Mutating a nanobody against the E3 ubiquitin-protein ligase BRE1A

The target is BRE1A: GPLGSDEILMEEIKDYKARLTCPCCNMRKKDAVLTKCFHVFCFECVKTRYDTRQRKCPKCNAAFGANDFHRIYIG

The starting nanobody, numbered sequentially along its chain: EVQLVESGGGQVETGGSLRLSCQASGSTSSINHLAWFRQRPGKEREFVATIRSSDGFITYGSSVKGRFTISRDNAKSTVYLQMNSLKPEDTAVYYCYALLEDSESWGQGTQVTVSS

In silico complex, binder last:
Amino acid sequence: GPLGSDEILMEEIKDYKARLTCPCCNMRKKDAVLTKCFHVFCFECVKTRYDTRQRKCPKCNAAFGANDFHRIYIG
Amino acid sequence: EVQLVESGGGQVETGGSLRLSCQASGSTSSINHLAWFRQRPGKEREFVATIRSSDGFITYGSSVKGRFTISRDNAKSTVYLQMNSLKPEDTAVYYCYALLEDSESWGQGTQVTVSS
Repeated sequence: GPLGSDEILMEEIKDYKARLTCPCCNMRKKDAVLTKCFHVFCFECVKTRYDTRQRKCPKCNAAFGANDFHRIYIG
Repeated sequence: EVQLVESGGGQVETGGSLRLSCQASGSTSSINHLAWFRQRPGKEREFVATIRSSDGFITYGSSVKGRFTISRDNAKSTVYLQMNSLKPEDTAVYYCYALLEDSESWGQGTQVTVSS
């Protein structure tokens, strides 16, 4: 077919990058977790929400405090 | 309701390895996430690792930097933490944790001591 192994690999790379990208900003990698719900975002988006007192998970609205977000990596 | 019992803690030298286990019982099909936290002396409890029940999605706290691996055995309702390249700063009480839709459960903790 018209899709070769290089094209299939490029599609897999694009899918992988989307899974690792923060759904709030669509720019930075996921590197923070909210431990009340375990949803993941980039640290900047979480920290900004904490600092501006918009302290709810962007995905499920669970409240979070200063000790409820942490830097992470995805395994 | 879910009950969690940790095991596998102990004393180990710097550079060594330990494997922690956490046996879950009760309403285990209701668990959305299983996780490990730790509390170092004089510090607040910190996140170590989690695995999501629905699809096995895994995250680790940055402090363990590729040295720890979380895994599970669904048939035994057990979650594990393989800790490699241990350092004195890994000395802590390690807690198993389960998050359900409307509740959470903590184990009683297991001590890990890493000597120089």

All structures and binding outcomes here are predictions from modeled complexes, not measurements.

The first candidate, H33M + I58Y + T59S, is predicted to bind much more weakly than the starting design. Originally, the binder's H33 in CDR1 rests against the target's F38, while in CDR2 the I58 backbone hydrogen-bonds to the target's G75 and T59 touches its I72. The mutant has no reliable placement, and no single mutation can be blamed.

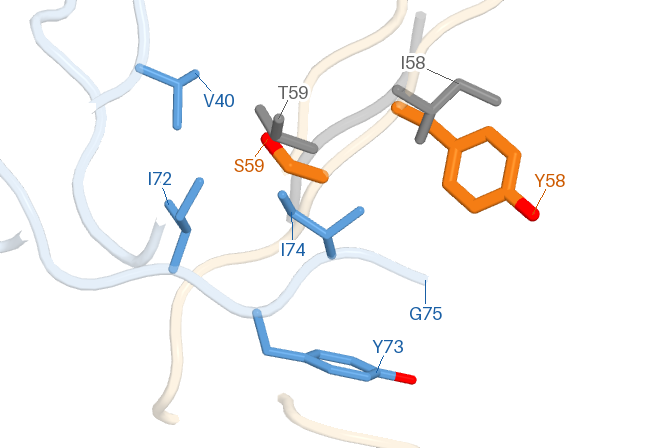
T59S and I58Y near the target's I72, Y73 and G75, with old side chains gray, new ones orange and target residues blue. The close-ups each come from a single predicted structure, whose polar contacts are dashed; the text counts only contacts that most of the models share.

H33Y alone is expected to reduce affinity sharply. Tyrosine might seem a natural partner for the target's F38, but the model no longer settles on a binding mode. The larger ring may not fit where histidine sits.

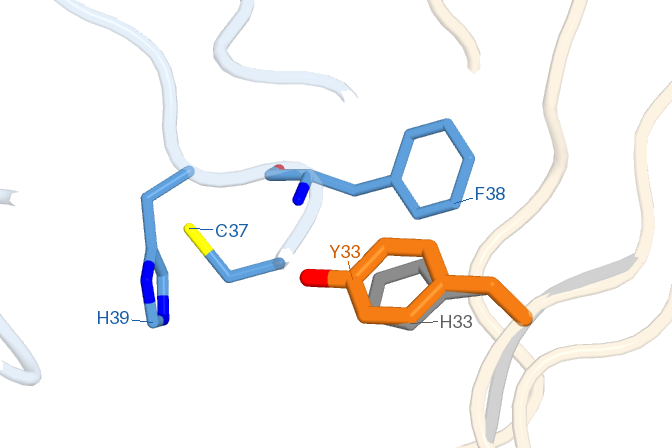
H33Y laid onto the earlier design's pose, beside the target's C37, F38 and H39.

The calculation strongly disfavors I58F + Y97R + L99F. In the starting design, Y97 and L99 of CDR3 both lie against the target's F38, and L99 also meets its C37. Adding a charge and extra bulk there could be disruptive, but without a dependable structure these effects cannot be separated from that of I58F.

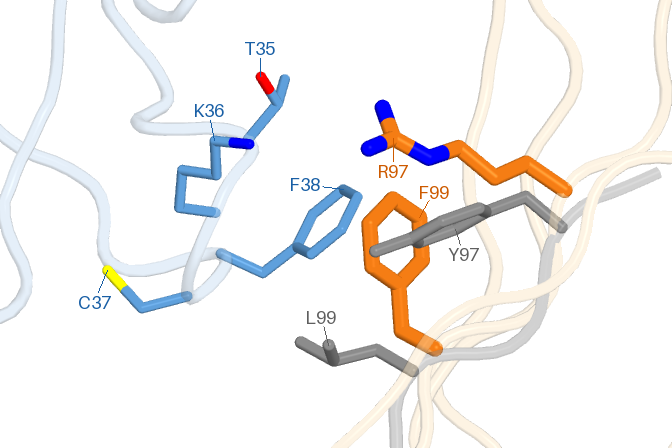
L99F and Y97R with the target's T35, K36, C37 and F38.

T50S + F57L + L99F is also a far poorer predicted binder. It trims the binder's T50, which touches the target's F38, and F57, which covers the target's I74, while enlarging L99 again. The resulting complex is too uncertain to show which change matters.

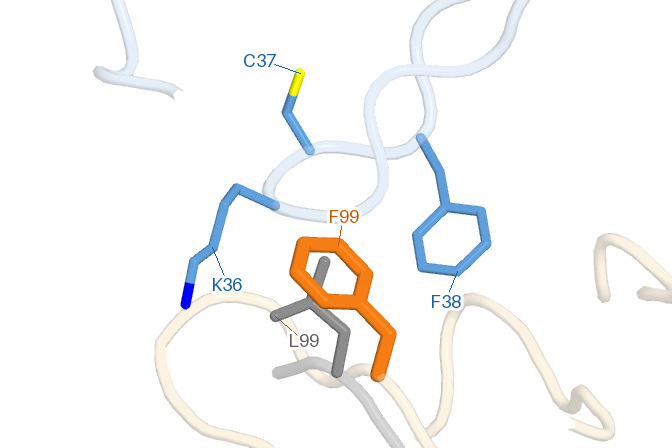
L99F beside the target's K36, C37 and F38.

With T59W, the nanobody is predicted to bind more weakly. Threonine touches only the target's I72, whereas tryptophan spreads over V40, I72 and I74. The wider contact does not explain the loss, though a large, rigid ring may be awkward to accommodate here.

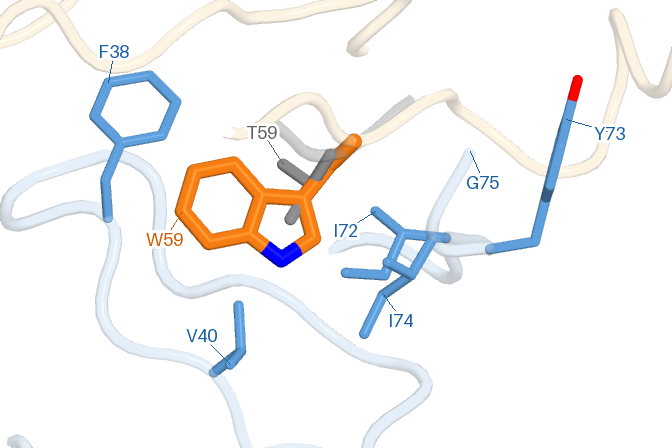
T59W with the target's V40, I72 and I74.

I58Y on its own is heavily disfavored by the calculation, and yields no trustworthy pose. The binder's I58 bonds to the target's G75 through its backbone, which tyrosine could in principle do too. Perhaps the aromatic side chain disturbs how this stretch of CDR2 lies against the target.

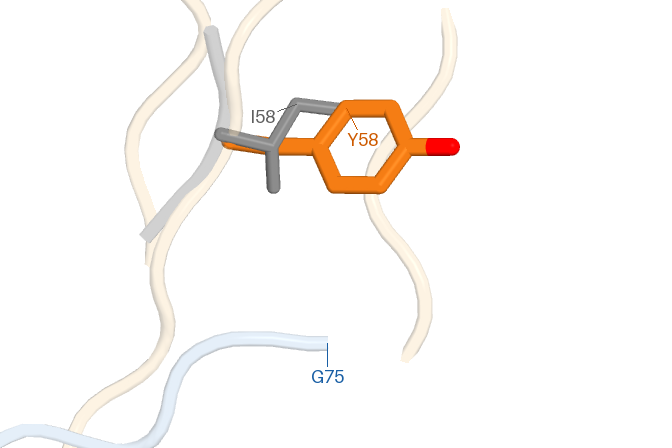
I58Y next to the target's G75.

T59M is expected to enhance affinity, and becomes the running best. Methionine keeps the contact with the target's I72 and extends to V33, F38 and V40. Its flexible, nonpolar chain plausibly follows this hydrophobic surface better than short threonine or stiff tryptophan. Elsewhere, the binder's E44 gains packing against the target's N67, while I58 loses its backbone bond to G75.

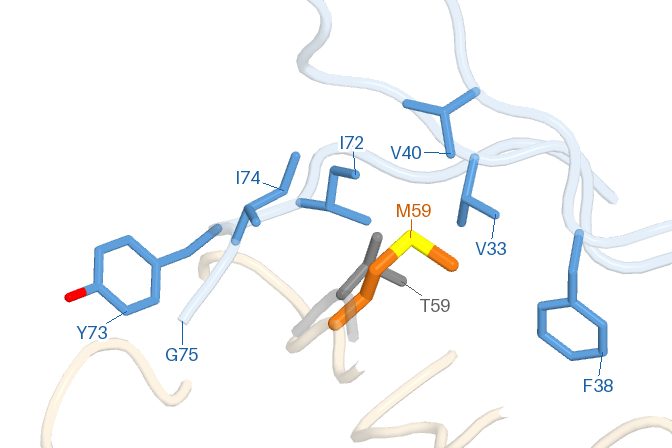
T59M among the target's V33, F38, V40 and I72.

Added to that design, F57S + I58L + Y97R gives a poorer predicted binder. L58 restores the backbone bond to the target's G75, and R97 trades the tyrosine's contact with F38 for hydrogen bonds to the backbone of the target's T35 and K36. S57, however, lets go of I74. The lost nonpolar contacts may outweigh the new hydrogen bonds.

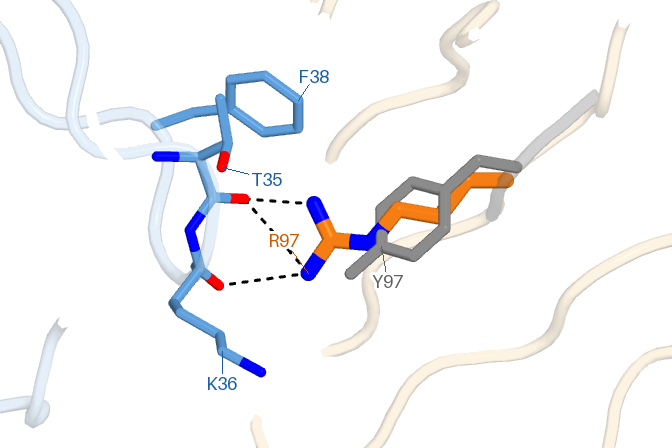
Y97R with the target's T35, K36 and F38.

A35P + T50E + F57N is predicted to bind far more weakly than the running best, with no clear docking arrangement. Proline could strain the binder's strand where A35 grazes the target's F38, glutamate brings a charge toward that same ring, and asparagine removes the aromatic cover from the target's I74. Any of these could contribute.

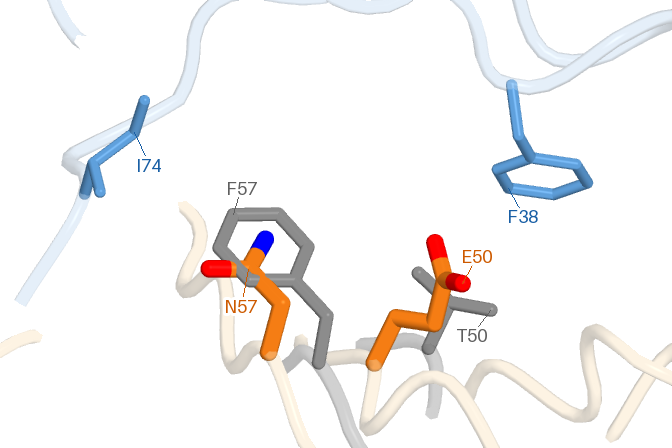
T50E and F57N with the target's F38 and I74.

A large drop in affinity is expected for Y97N + L99F + E104I. N97 no longer reaches the target's F38, and F99 keeps F38 but loses the leucine's contact with C37. I104 gives up the glutamate's faint contact with the target's K36. Together, the mutations appear to loosen the hold of CDR3 on this loop.

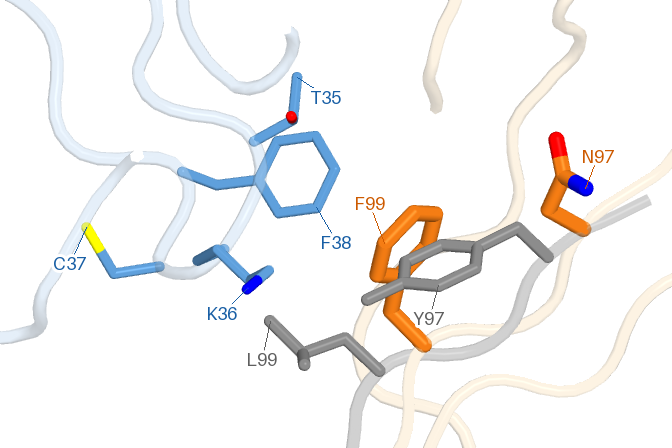
L99F and Y97N near the target's T35, K36, C37 and F38.

Y97Q leaves predicted affinity essentially unchanged, and is not carried forward. Glutamine only brushes the target's T35 and F38, but the binder's E104 now forms a salt bridge with the target's K36. That may offset the lost packing, and the result suggests that an aromatic ring is not essential at position 97.

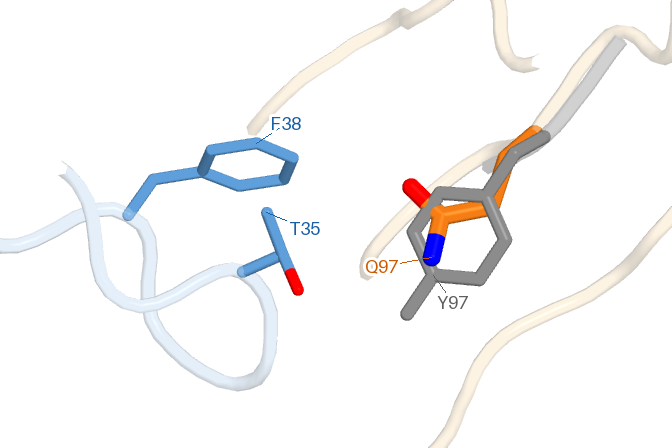
Y97Q beside the target's T35 and F38.

The calculation strongly disfavors T50I, which cannot be placed on the target with any certainty. Isoleucine replaces the hydroxyl of the binder's T50 with a larger hydrocarbon group beside the target's F38. Added hydrophobicity is apparently not enough here, and the shape or the missing polar group may be at fault.

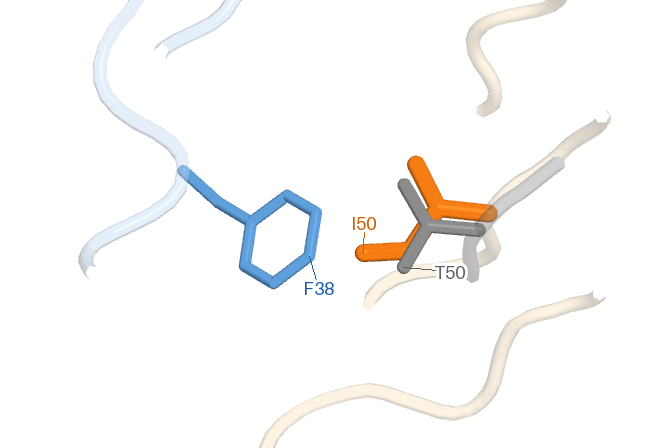
T50I next to the target's F38.

H33N + T50H + I58N is a better predicted binder and takes over as the running best, retaining M59. N33 and H50 both contact the target's F38, as their predecessors did, and N58 recovers the backbone hydrogen bond to its G75. A smaller residue at 33 might make room for a flat ring at 50, but the gain belongs to the set, since none of these mutations is tested alone.

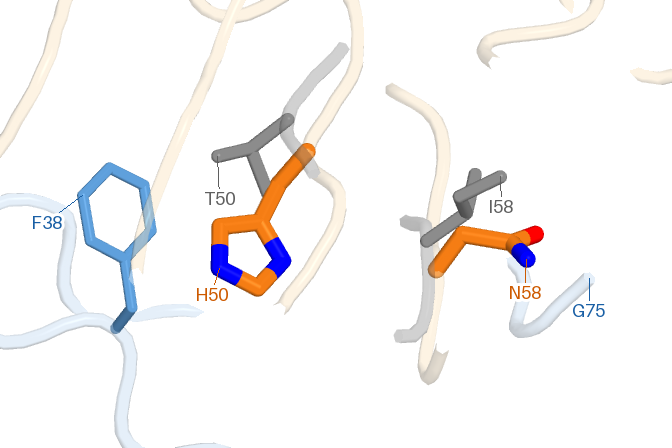
I58N and T50H with the target's F38 and G75.

From there, N33Y + H50T + M59T is expected to reduce affinity greatly. The nanobody adopts a different pose, with Y33 against the target's V33, F38 and I72 and hydrogen-bonded to its R71 backbone. T50 still meets F38, but T59 abandons the methionine's hydrophobic patch and only skims the target's T35. The tyrosine's new contacts seem not to compensate for the rearrangement.

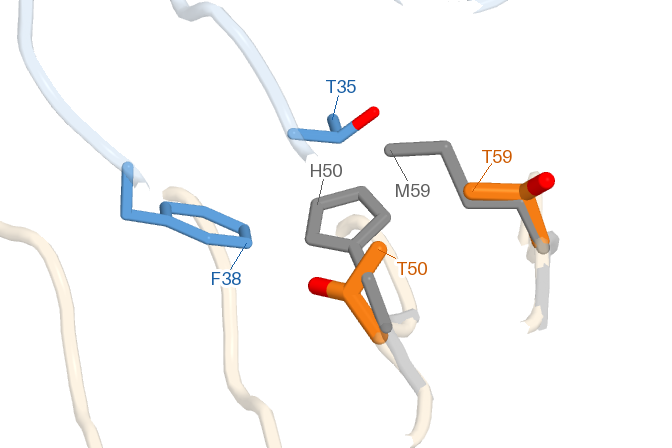
M59T and H50T near the target's T35 and F38, with the old binder laid onto the new pose.

M59E is predicted to bind much more weakly, and no convincing complex emerges. Glutamate is about as long as methionine, but it would bring a carboxylate against the target's V33, F38, V40 and I72. Burying a charge among these nonpolar side chains is probably costly.

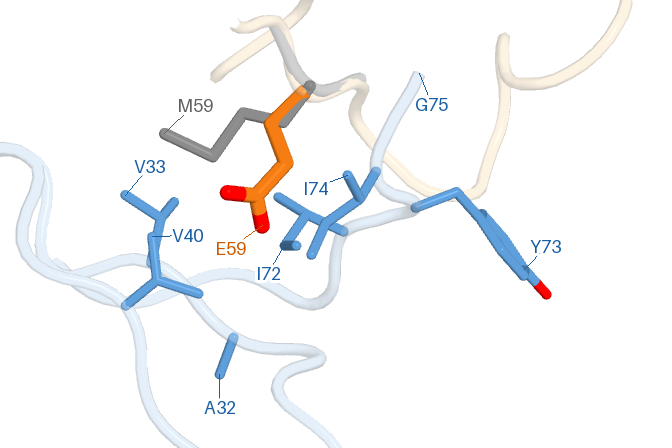
M59E laid onto the earlier design's pose, near the target's V33, V40 and I72.

By itself, L99F makes a far poorer predicted binder. Leucine nestles against the target's C37 and F38, whereas phenylalanine makes only glancing contact with K36 and F38. The ring seems unable to settle into the leucine's place, which may also have hurt the earlier combinations containing it.

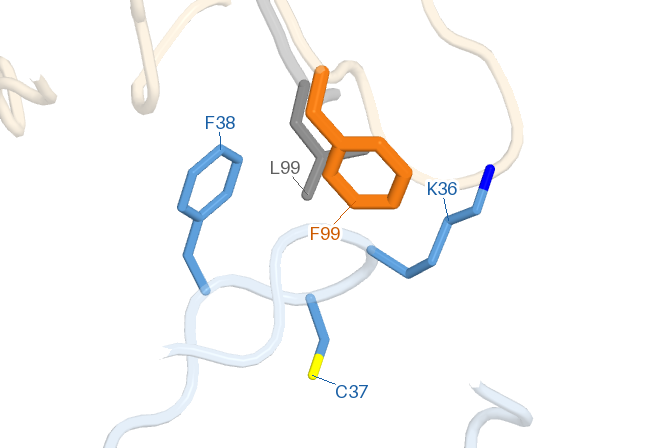
L99F with the target's K36, C37 and F38.

M59H is strongly disfavored by the calculation, leaving the binding mode unresolved. Histidine is shorter, stiffer and more polar than methionine, so it probably cannot reproduce the fit across the target's V33, F38, V40 and I72.

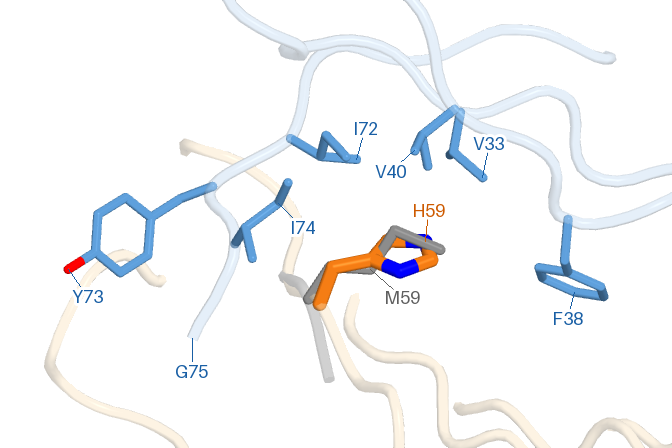
M59H among the target's V33, F38, V40 and I72.

The best design overall carries H33N + T50H + I58N + T59M. It has a confidently modeled interface and is predicted to bind much more tightly than the starting nanobody.

Its sequence is: EVQLVESGGGQVETGGSLRLSCQASGSTSSINNLAWFRQRPGKEREFVAHIRSSDGFNMYGSSVKGRFTISRDNAKSTVYLQMNSLKPEDTAVYYCYALLEDSESWGQGTQVTVSS

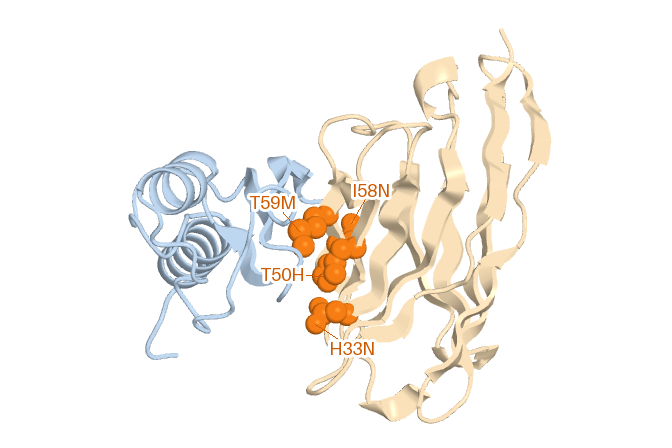
The final complex, with the target pale blue, the binder pale orange and the side chains that differ from the start as orange spheres.

The predictions favor a binder that closely surrounds the target's F38, here using N33, A35, F37, F47, H50, M59, Y97 and L99. The clearest single gain is a flexible, nonpolar methionine at binder position 59, spanning the target's V33, F38, V40 and I72. Leucine is preferred to phenylalanine at 99, and asparagine at 33 with histidine at 50 is favored in combination with N58. Position 97 tolerates glutamine as well as tyrosine.

The modeled interface also relies on backbone hydrogen bonds from the binder's N58, Y60 and S62 to the target's G75, Y73 and R71, respectively. Nearby, the binder's F57 covers I74 and its K65 lies against Y73. An aromatic at 57 looks worth keeping, though it is only ever replaced alongside other mutations. Framework residues F37 and F47 are never varied, so their importance is inferred from contacts alone.

The calculations argue against tyrosine at binder positions 33 and 58, isoleucine at 50, phenylalanine at 99, and tryptophan, histidine or glutamate at 59. Around this largely hydrophobic site, they favor side chains that fit over those that simply add bulk.